The binder covers two exposed strand edges, the hydrophobic side chains between them and a rim of charged residues on its target, a putative restriction endonuclease domain-containing protein from Streptomyces. All structures and binding effects here are computed predictions, not experimental measurements.

Target sequence: MNVTGEARLFIPDIAVVDRAAVPRGTLAAPLDAALLLGEIVSPFNRAADRILKPALYAQAKVPAYWRVEMEPDLCVVVHELDGDTYREAAAITGKASVDVAGEFTVELDLDAVRRELEG

Starting minibinder, 78 residues: MRFRLVFVNVEKLRRMSEEEVREYLERRYPGRDFEVEIDPEGNIAVSERPDEPGRREVYVYAKLRGEYSIFLILVRER

This is the structural model for those sequences.
């Protein structure tokens, strides 16, 4: 999914967008249609994935940002928009129910995900 | 509206067409209506089509990355 805003093109690892904003036959959506953007990161990821992209997402008023850490253990770091920046709201390693902008809920079972990755 | 985060093995998906990916997901998560698009770079977008007109539909995007062969998608809870 390509996400565009302010003449920039971004390719998040996870995107939840309003489908109505995405024309059939394209993989592009405007940033202001995004409800959640996520990046899967590692110790080897560039600063862009850890610093620049979240800052740009927050400036575009994307209400939720997730950073998925794969090492040392699978962790979903949940961020919520607070003005022009994100606030870390939770760091999840097991089971949780996560509200996204009051629009929807995501059920996480990271033990189950980790087992799938190992097997 | 409620979703669940799931893992899909990307190594199996690398050689599949859009239809093959859709069929794989439907076997794994029966009773759902997946829509799959693969761009020219090989990135995979998955959404679950709504069963009612006007219901908000979400796109879940995954990239094929060399270091992590992981495809995390959101599946609608019914």
């Amino acid at each position: 999914m390509n996400v565009t805003g302010e003449a920039r093109l971004f390719i998040p690892d996870i995107a939840v967008v309003d489908r109505a904003a995405v024309p059939r036959g394209t993989l592009a959506a405007p940033l202001d249609a995004a409800l959640l953007l996520g990046e899967i990161v590692s110790p080897f990821n560039r600063a862009a994935d850890r610093i620049l992209k979240p800052a740009l997402y927050a400036q575009a008023k994307v209400p939720a940002y997730w950073r998925v850490e794969m090492e040392p253990d699978l962790c979903v770091v949940v961020h919520e928009l607070d003005g022009d920046t994100y606030r870390e709201a939770a760091a999840i390693t097991g089971k949780a129910s996560v509200d996204v902008a009051g629009e929807f809920t995501v059920e996480l079972d990271l033990d189950a995900v980790r087992r799938e990755l190992e097997g | 509206m409620r979703f669940r985060l799931v893992f899909v093995n990307v190594e199996k998906l690398r050689r599949m067409s859009e239809e093959e990916v859709r069929e794989y997901l439907e076997r794994r998560y029966p009773g759902r209506d997946f829509e799959v698009e693969i761009d020219p770079e090989g990135n995979i977008a998955v959404s679950e089509r709504p069963d009612e007109p006007g219901r908000r539909e979400v796109y879940v995007y995954a990239k094929l990355r060399g270091e992590y062969s992981i495809f995390l998608i959101l599946v609608r809870e019914r």

Each design modifies the current lead, the best binder so far. Residues belong to the binder unless marked as the target's.

Problem: What do glutamate 57 to aspartate and valine 58 to phenylalanine do to the starting binder?

Solution: They are predicted to stabilize the complex, and both are kept. Strand residue Val58 touches only target Val16, whereas phenylalanine also reaches target Val17, Asp18, Leu35 and Phe104. Asp57 preserves the backbone hydrogen bond to target Arg19. Filling this largely hydrophobic patch may help, but neither substitution is tested alone.

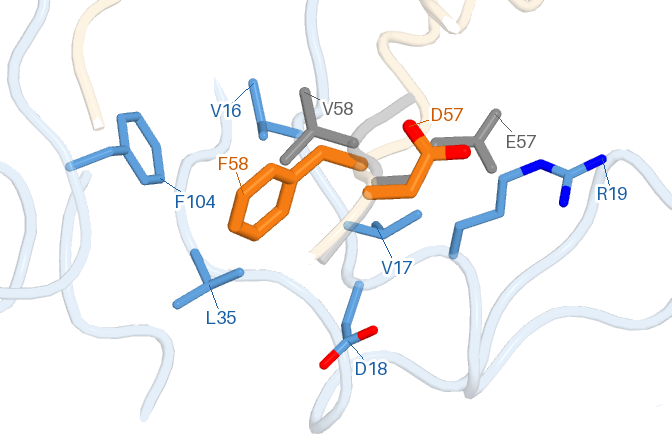
Valine 58 to phenylalanine and glutamate 57 to aspartate near target Val16, Arg19 and Phe104, with old side chains gray, new ones orange and target residues blue. Here and below, any dashes link polar atoms that lie close in one sampled model; a bond that most other predictions lack is treated as absent in the text.

Problem: How does tyrosine 68 to histidine fare?

Solution: It comes out ahead in the prediction and joins the current lead. Either ring rests against target Ile40 from a binder loop. Nearby, Ile70 gains contact with target Ile40 and Leu72 with target Val113, so the smaller ring may let its neighbors settle.

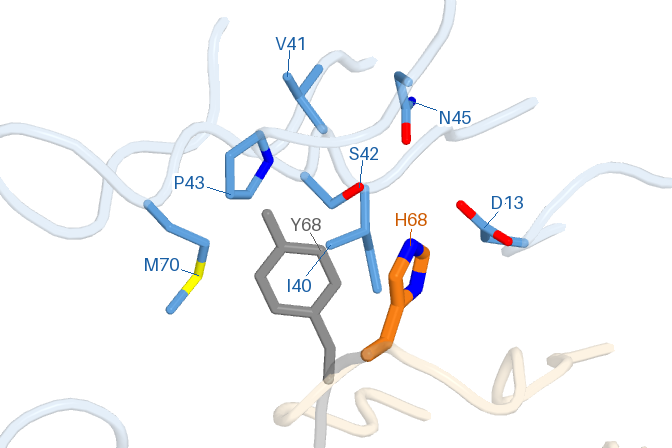
Tyrosine 68 to histidine near target Ile40 and Ser42.

Problem: What follows from arginine 55 to proline with phenylalanine 58 to valine?

Solution: The pair is predicted to be neutral, and the current lead stays. Position 55 stops grazing target Arg19, and Val58 gives up target Leu35 and Phe104. Unless proline compensates, the large ring matters less than its contacts suggest.

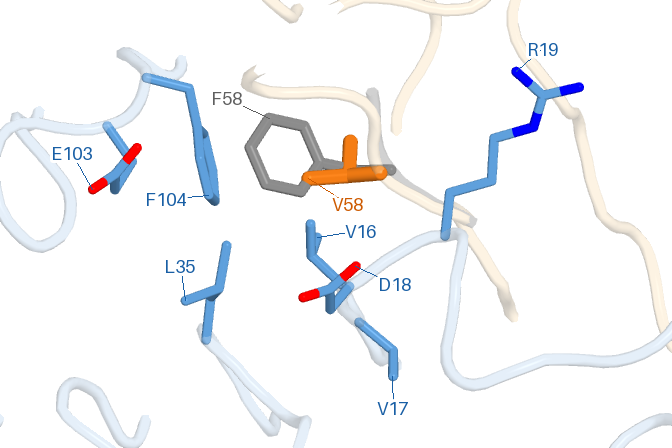
Phenylalanine 58 to valine near target Val16, Leu35 and Phe104.

Problem: What is the effect of isoleucine 70 to asparagine?

Solution: It is predicted to be strongly deleterious. Ile70 nestles among target Ile40, Met70 and Leu117, while asparagine only brushes the latter two. A polar amide probably sheds water here with little in return.

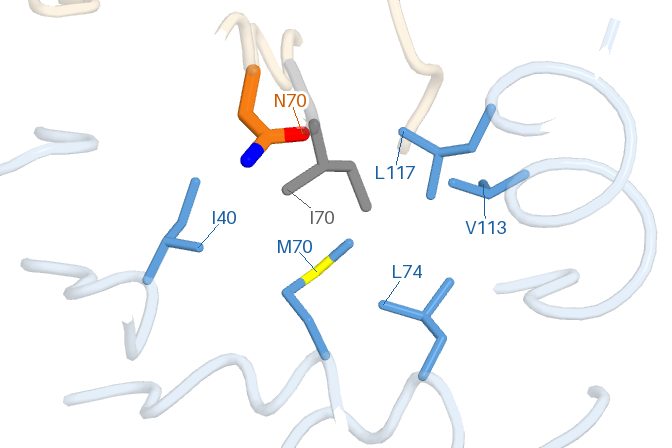
Isoleucine 70 to asparagine near target Ile40, Met70 and Leu117.

Problem: What about arginine 4 to tyrosine, aspartate 57 to glutamate and serine 69 to isoleucine?

Solution: This design is expected to be a much weaker binder. Tyr4 still lies against target Glu107 but lacks arginine's complementary charge. Glu57 keeps the backbone bond to target Arg19, and position 69 loses a glancing contact with target Leu117. Any of these substitutions could contribute.

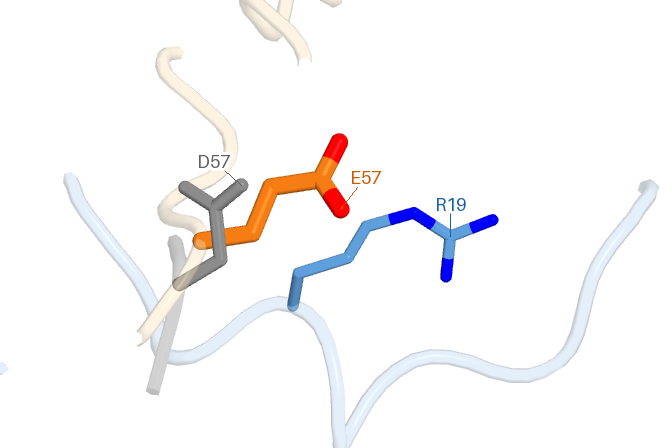
Aspartate 57 to glutamate beside target Arg19.

Problem: What does glutamate 37 to arginine do?

Solution: It gives a poorer predicted binder. Arginine leans more fully on target Leu27 than glutamate does, but Leu72 loses target Val68 and Val113. The local contact does not explain the decline.

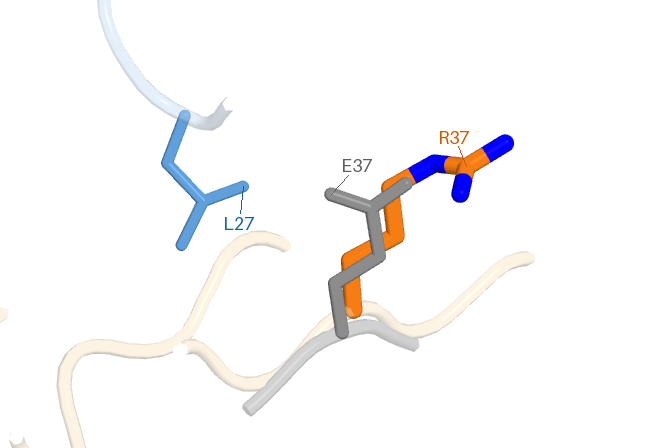
Glutamate 37 to arginine beside target Leu27, with the old binder laid onto the new pose.

Problem: How do phenylalanine 3 to tyrosine, tyrosine 61 to phenylalanine and isoleucine 70 to valine combine?

Solution: They are predicted to destabilize the complex greatly. Tyr3 and Val70 keep their predecessors' partners. Phe61 touches more hydrophobic residues but, lacking a hydroxyl, loses the hydrogen bond to the backbone of target Met1. That bond is only one possible cause.

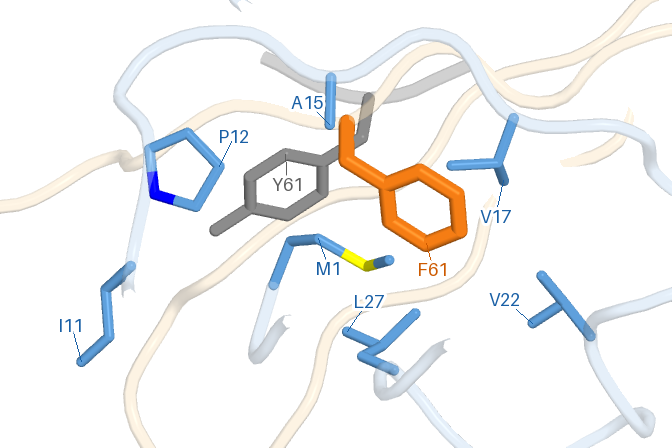
Tyrosine 61 to phenylalanine near target Met1, Ala15 and Val17.

Problem: What happens with arginine 65 to lysine?

Solution: It comes out level in the prediction and is not kept. Lysine preserves the salt bridge to target Asp13 and adds a hydrogen bond to the backbone of target Ile11. Either positive side chain seems to suit this loop.

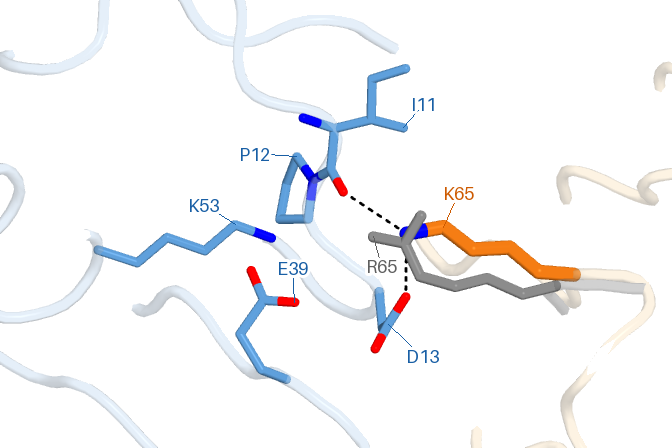
Arginine 65 to lysine near target Ile11 and Asp13.

Problem: What comes of phenylalanine 7 to valine with isoleucine 70 to asparagine?

Solution: The design falls far behind in the prediction. Val7 retains the ring's contacts with target Val113, Glu116 and Leu117, but Asn70 loses target Ile40 and Met70. Given its effect alone, asparagine is the likelier cause.

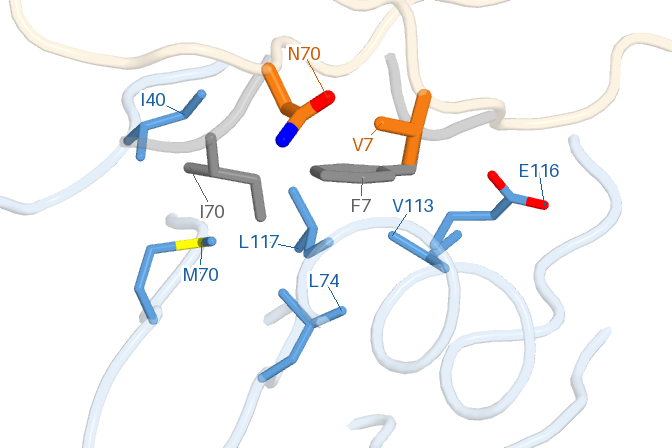
Phenylalanine 7 to valine and isoleucine 70 to asparagine near target Ile40, Met70 and Leu117.

Problem: How do methionine 1 to isoleucine, glutamate 37 to proline and glutamate 52 to arginine fare?

Solution: They make a much poorer predicted binder. Ile1 loses methionine's contact with target Phe104, and position 52 loses its backbone hydrogen bond to target Arg19. Pro37 meets target Leu27 but may disturb its own strand, since proline lacks an amide hydrogen.

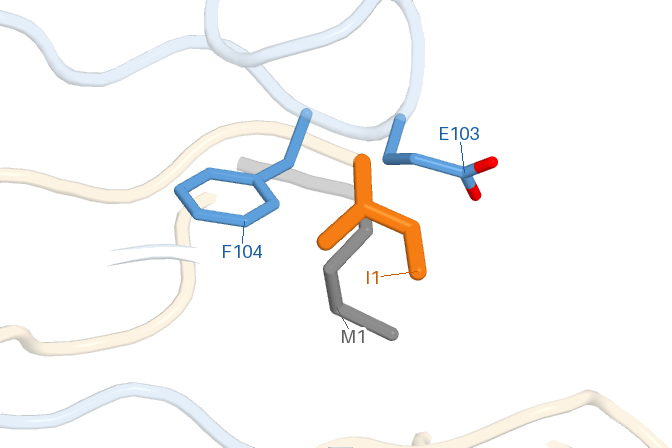
Methionine 1 to isoleucine near target Glu103 and Phe104.

Problem: What about methionine 1 to tyrosine, arginine 28 to lysine and aspartate 57 to serine?

Solution: Together they are predicted to be deleterious. Tyr1 loses target Phe104, and position 28 no longer skims target Glu116, while Ser57 keeps the backbone bond to target Arg19. Flexible methionine may fit best at position 1, though no design isolates it.

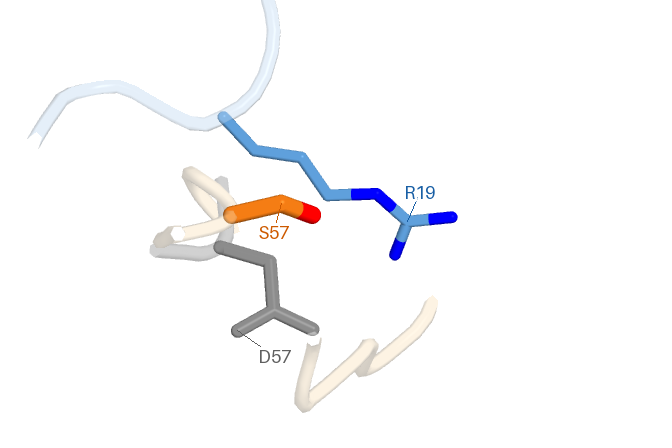
Aspartate 57 to serine beside target Arg19.

Problem: What does phenylalanine 3 to tyrosine do alone?

Solution: The result is expected to be a weaker binder. Both rings sit against target Phe104, with backbone bonds to target Thr105 and Glu107 intact. The added hydroxyl is perhaps poorly accommodated in these hydrophobic surroundings.

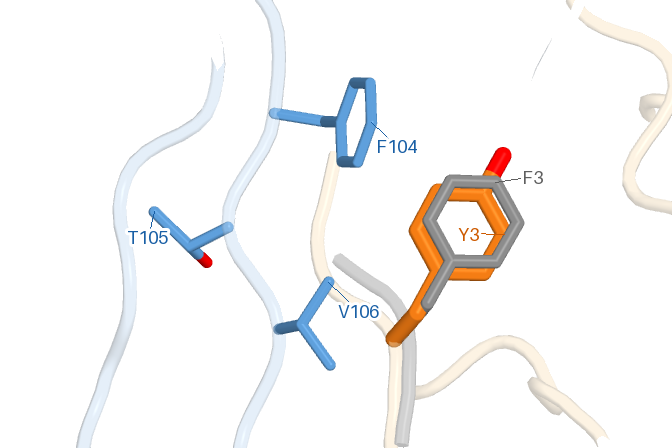
Phenylalanine 3 to tyrosine near target Phe104, Thr105 and Val106.

Problem: What is the effect of arginine 4 to phenylalanine?

Solution: It is predicted to destabilize the complex severely. Contact with target Glu107 persists, but an uncharged ring now faces the acid, as in the design with Tyr4. Lost electrostatic attraction would fit both outcomes.

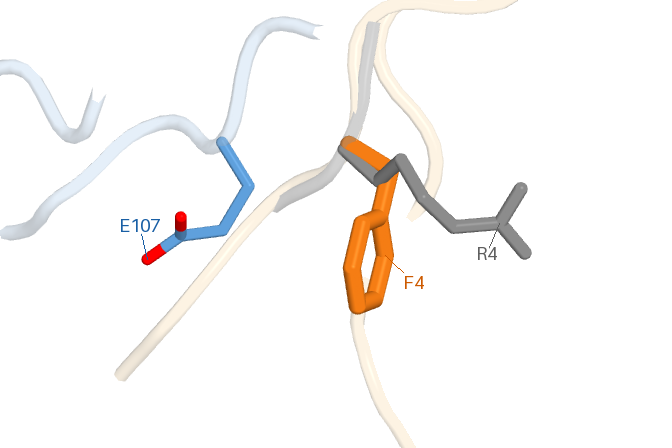
Arginine 4 to phenylalanine beside target Glu107.

Problem: How do glutamate 37 to tyrosine, glutamate 52 to tyrosine and tyrosine 61 to arginine combine?

Solution: They are predicted to be neutral, leaving the current lead unchanged. Tyr37 grazes target Met1 and Asn2, and position 52 releases target Arg19. Arg61 retains only the backbone bond to target Ala15. The hydrogen bonds lost at positions 52 and 61 therefore seem dispensable in this combination.

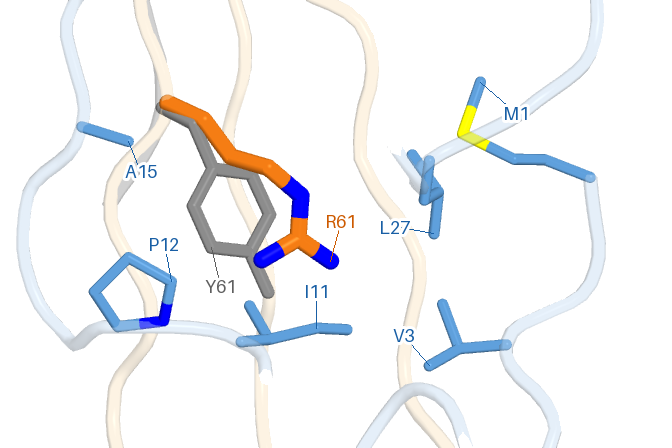
Tyrosine 61 to arginine near target Met1 and Ala15.

Problem: What follows from methionine 1 to arginine, leucine 5 to histidine and proline 53 to phenylalanine?

Solution: This design comes out far behind in the prediction. Arg1 adds a salt bridge to target Glu103, and position 53 stays off the target. His5 keeps the backbone bond to target Glu107 but sets a polar ring against target Leu108, plausibly a worse match than leucine.

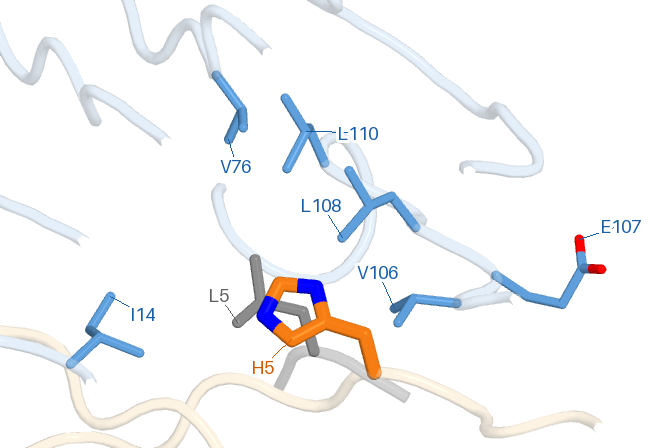
Leucine 5 to histidine near target Val106, Glu107 and Leu108.

Problem: What happens with aspartate 57 to alanine and arginine 65 to alanine?

Solution: The pair is predicted to be highly deleterious. Ala57 maintains the backbone bond to target Arg19, but Ala65 forfeits the salt bridge to target Asp13. Since lysine is tolerated there, the missing charge is a reasonable suspect, though position 57 may contribute.

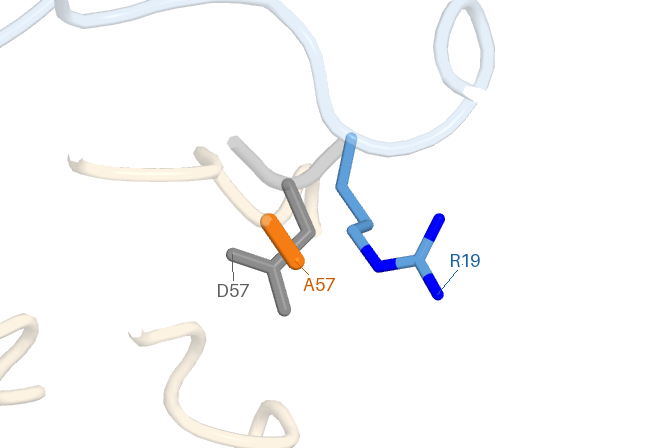
Aspartate 57 to alanine beside target Arg19.

Problem: What comes of aspartate 57 to serine, tyrosine 61 to alanine and leucine 72 to isoleucine?

Solution: A far weaker binder is expected. Ser57 and Ala61 keep their backbone bonds but lose packing against target Arg19 and Ala15, respectively. Ile72 trades target Val68 and Val113 for target Ile14. Looser packing at several sites may add up.

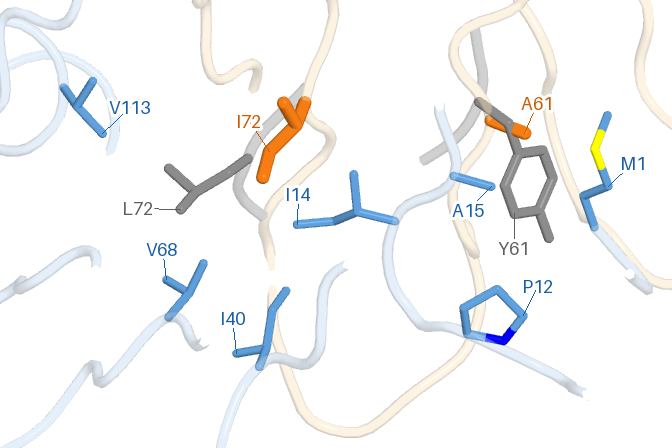
Tyrosine 61 to alanine and leucine 72 to isoleucine near target Ile14, Ala15 and Val68.

Problem: How do phenylalanine 7 to valine, glutamate 37 to arginine and alanine 45 to histidine fare?

Solution: They are predicted to be beneficial, and all enter the current lead. Val7 still meets target Val113, Glu116 and Leu117, Arg37 has no lasting target contact, and His45 newly brushes target Met1. Leu72 exchanges target Val113 for target Ile40. These contacts do not clearly explain the gain, and since Arg37 alone is unfavorable, context appears to matter.

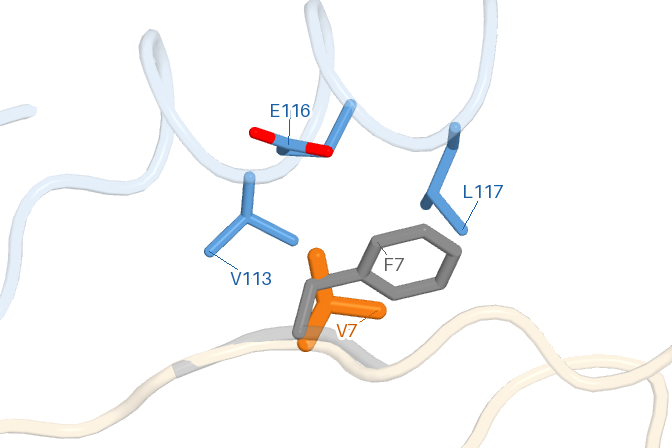
Phenylalanine 7 to valine near target Val113, Glu116 and Leu117.

Problem: What about valine 60 to alanine, tyrosine 61 to phenylalanine and isoleucine 70 to asparagine?

Solution: The design is a far poorer predicted binder. Ala60 hardly reaches target Val16, Phe61 loses the hydrogen bond to target Met1, and Asn70 loses target Ile40 and Met70. Asparagine alone could account for a drop this large.

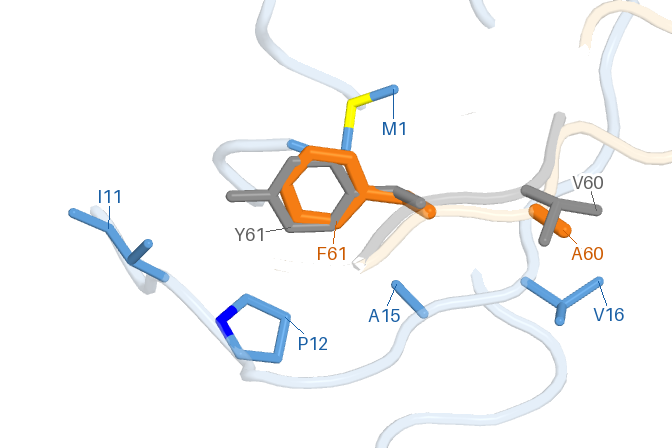
Tyrosine 61 to phenylalanine and valine 60 to alanine near target Met1, Ala15 and Val16.

The best design overall carries Val7, Arg37, His45, Asp57, Phe58 and His68. It is expected to be a much stronger binder than the starting design, and its interface is predicted with confidence.

Final sequence: MRFRLVVVNVEKLRRMSEEEVREYLERRYPGRDFEVRIDPEGNIHVSERPDEPGRRDFYVYAKLRGEHSIFLILVRER

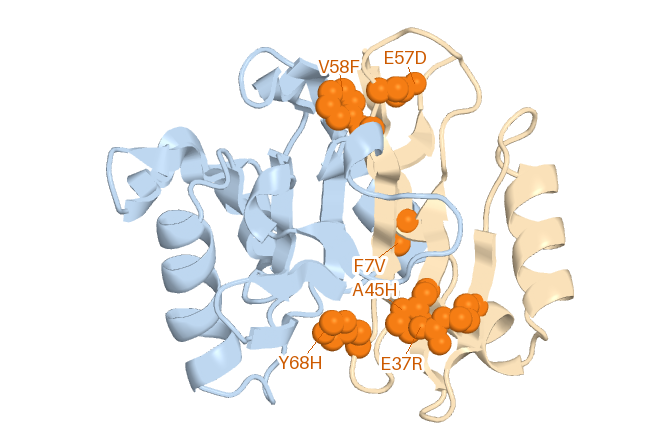
The final complex, with the target pale blue, the binder pale orange and side chains that differ from the start as orange spheres.

The predictions favor a binder that pairs its backbone with both strand edges: positions 1, 3 and 5 with target Thr105 and Glu107, and positions 57, 59, 61 and 63 with the stretch from target Arg19 back to Asp13. Between these edges they favor hydrophobic side chains, most clearly Phe3 against target Phe104 and Ile70 against target Ile40, Met70 and Leu117, and probably Leu5 and Leu72. Histidine is preferred to tyrosine at 68, while positions 7 and 58 can accept valine or phenylalanine in the combinations tried.

At the rim, the predictions favor positive side chains at position 4, beside target Glu107, and probably at 65, beside target Asp13. They argue against removing those charges or placing polar groups at 3, 70 and perhaps 5, even when the backbone pairing survives.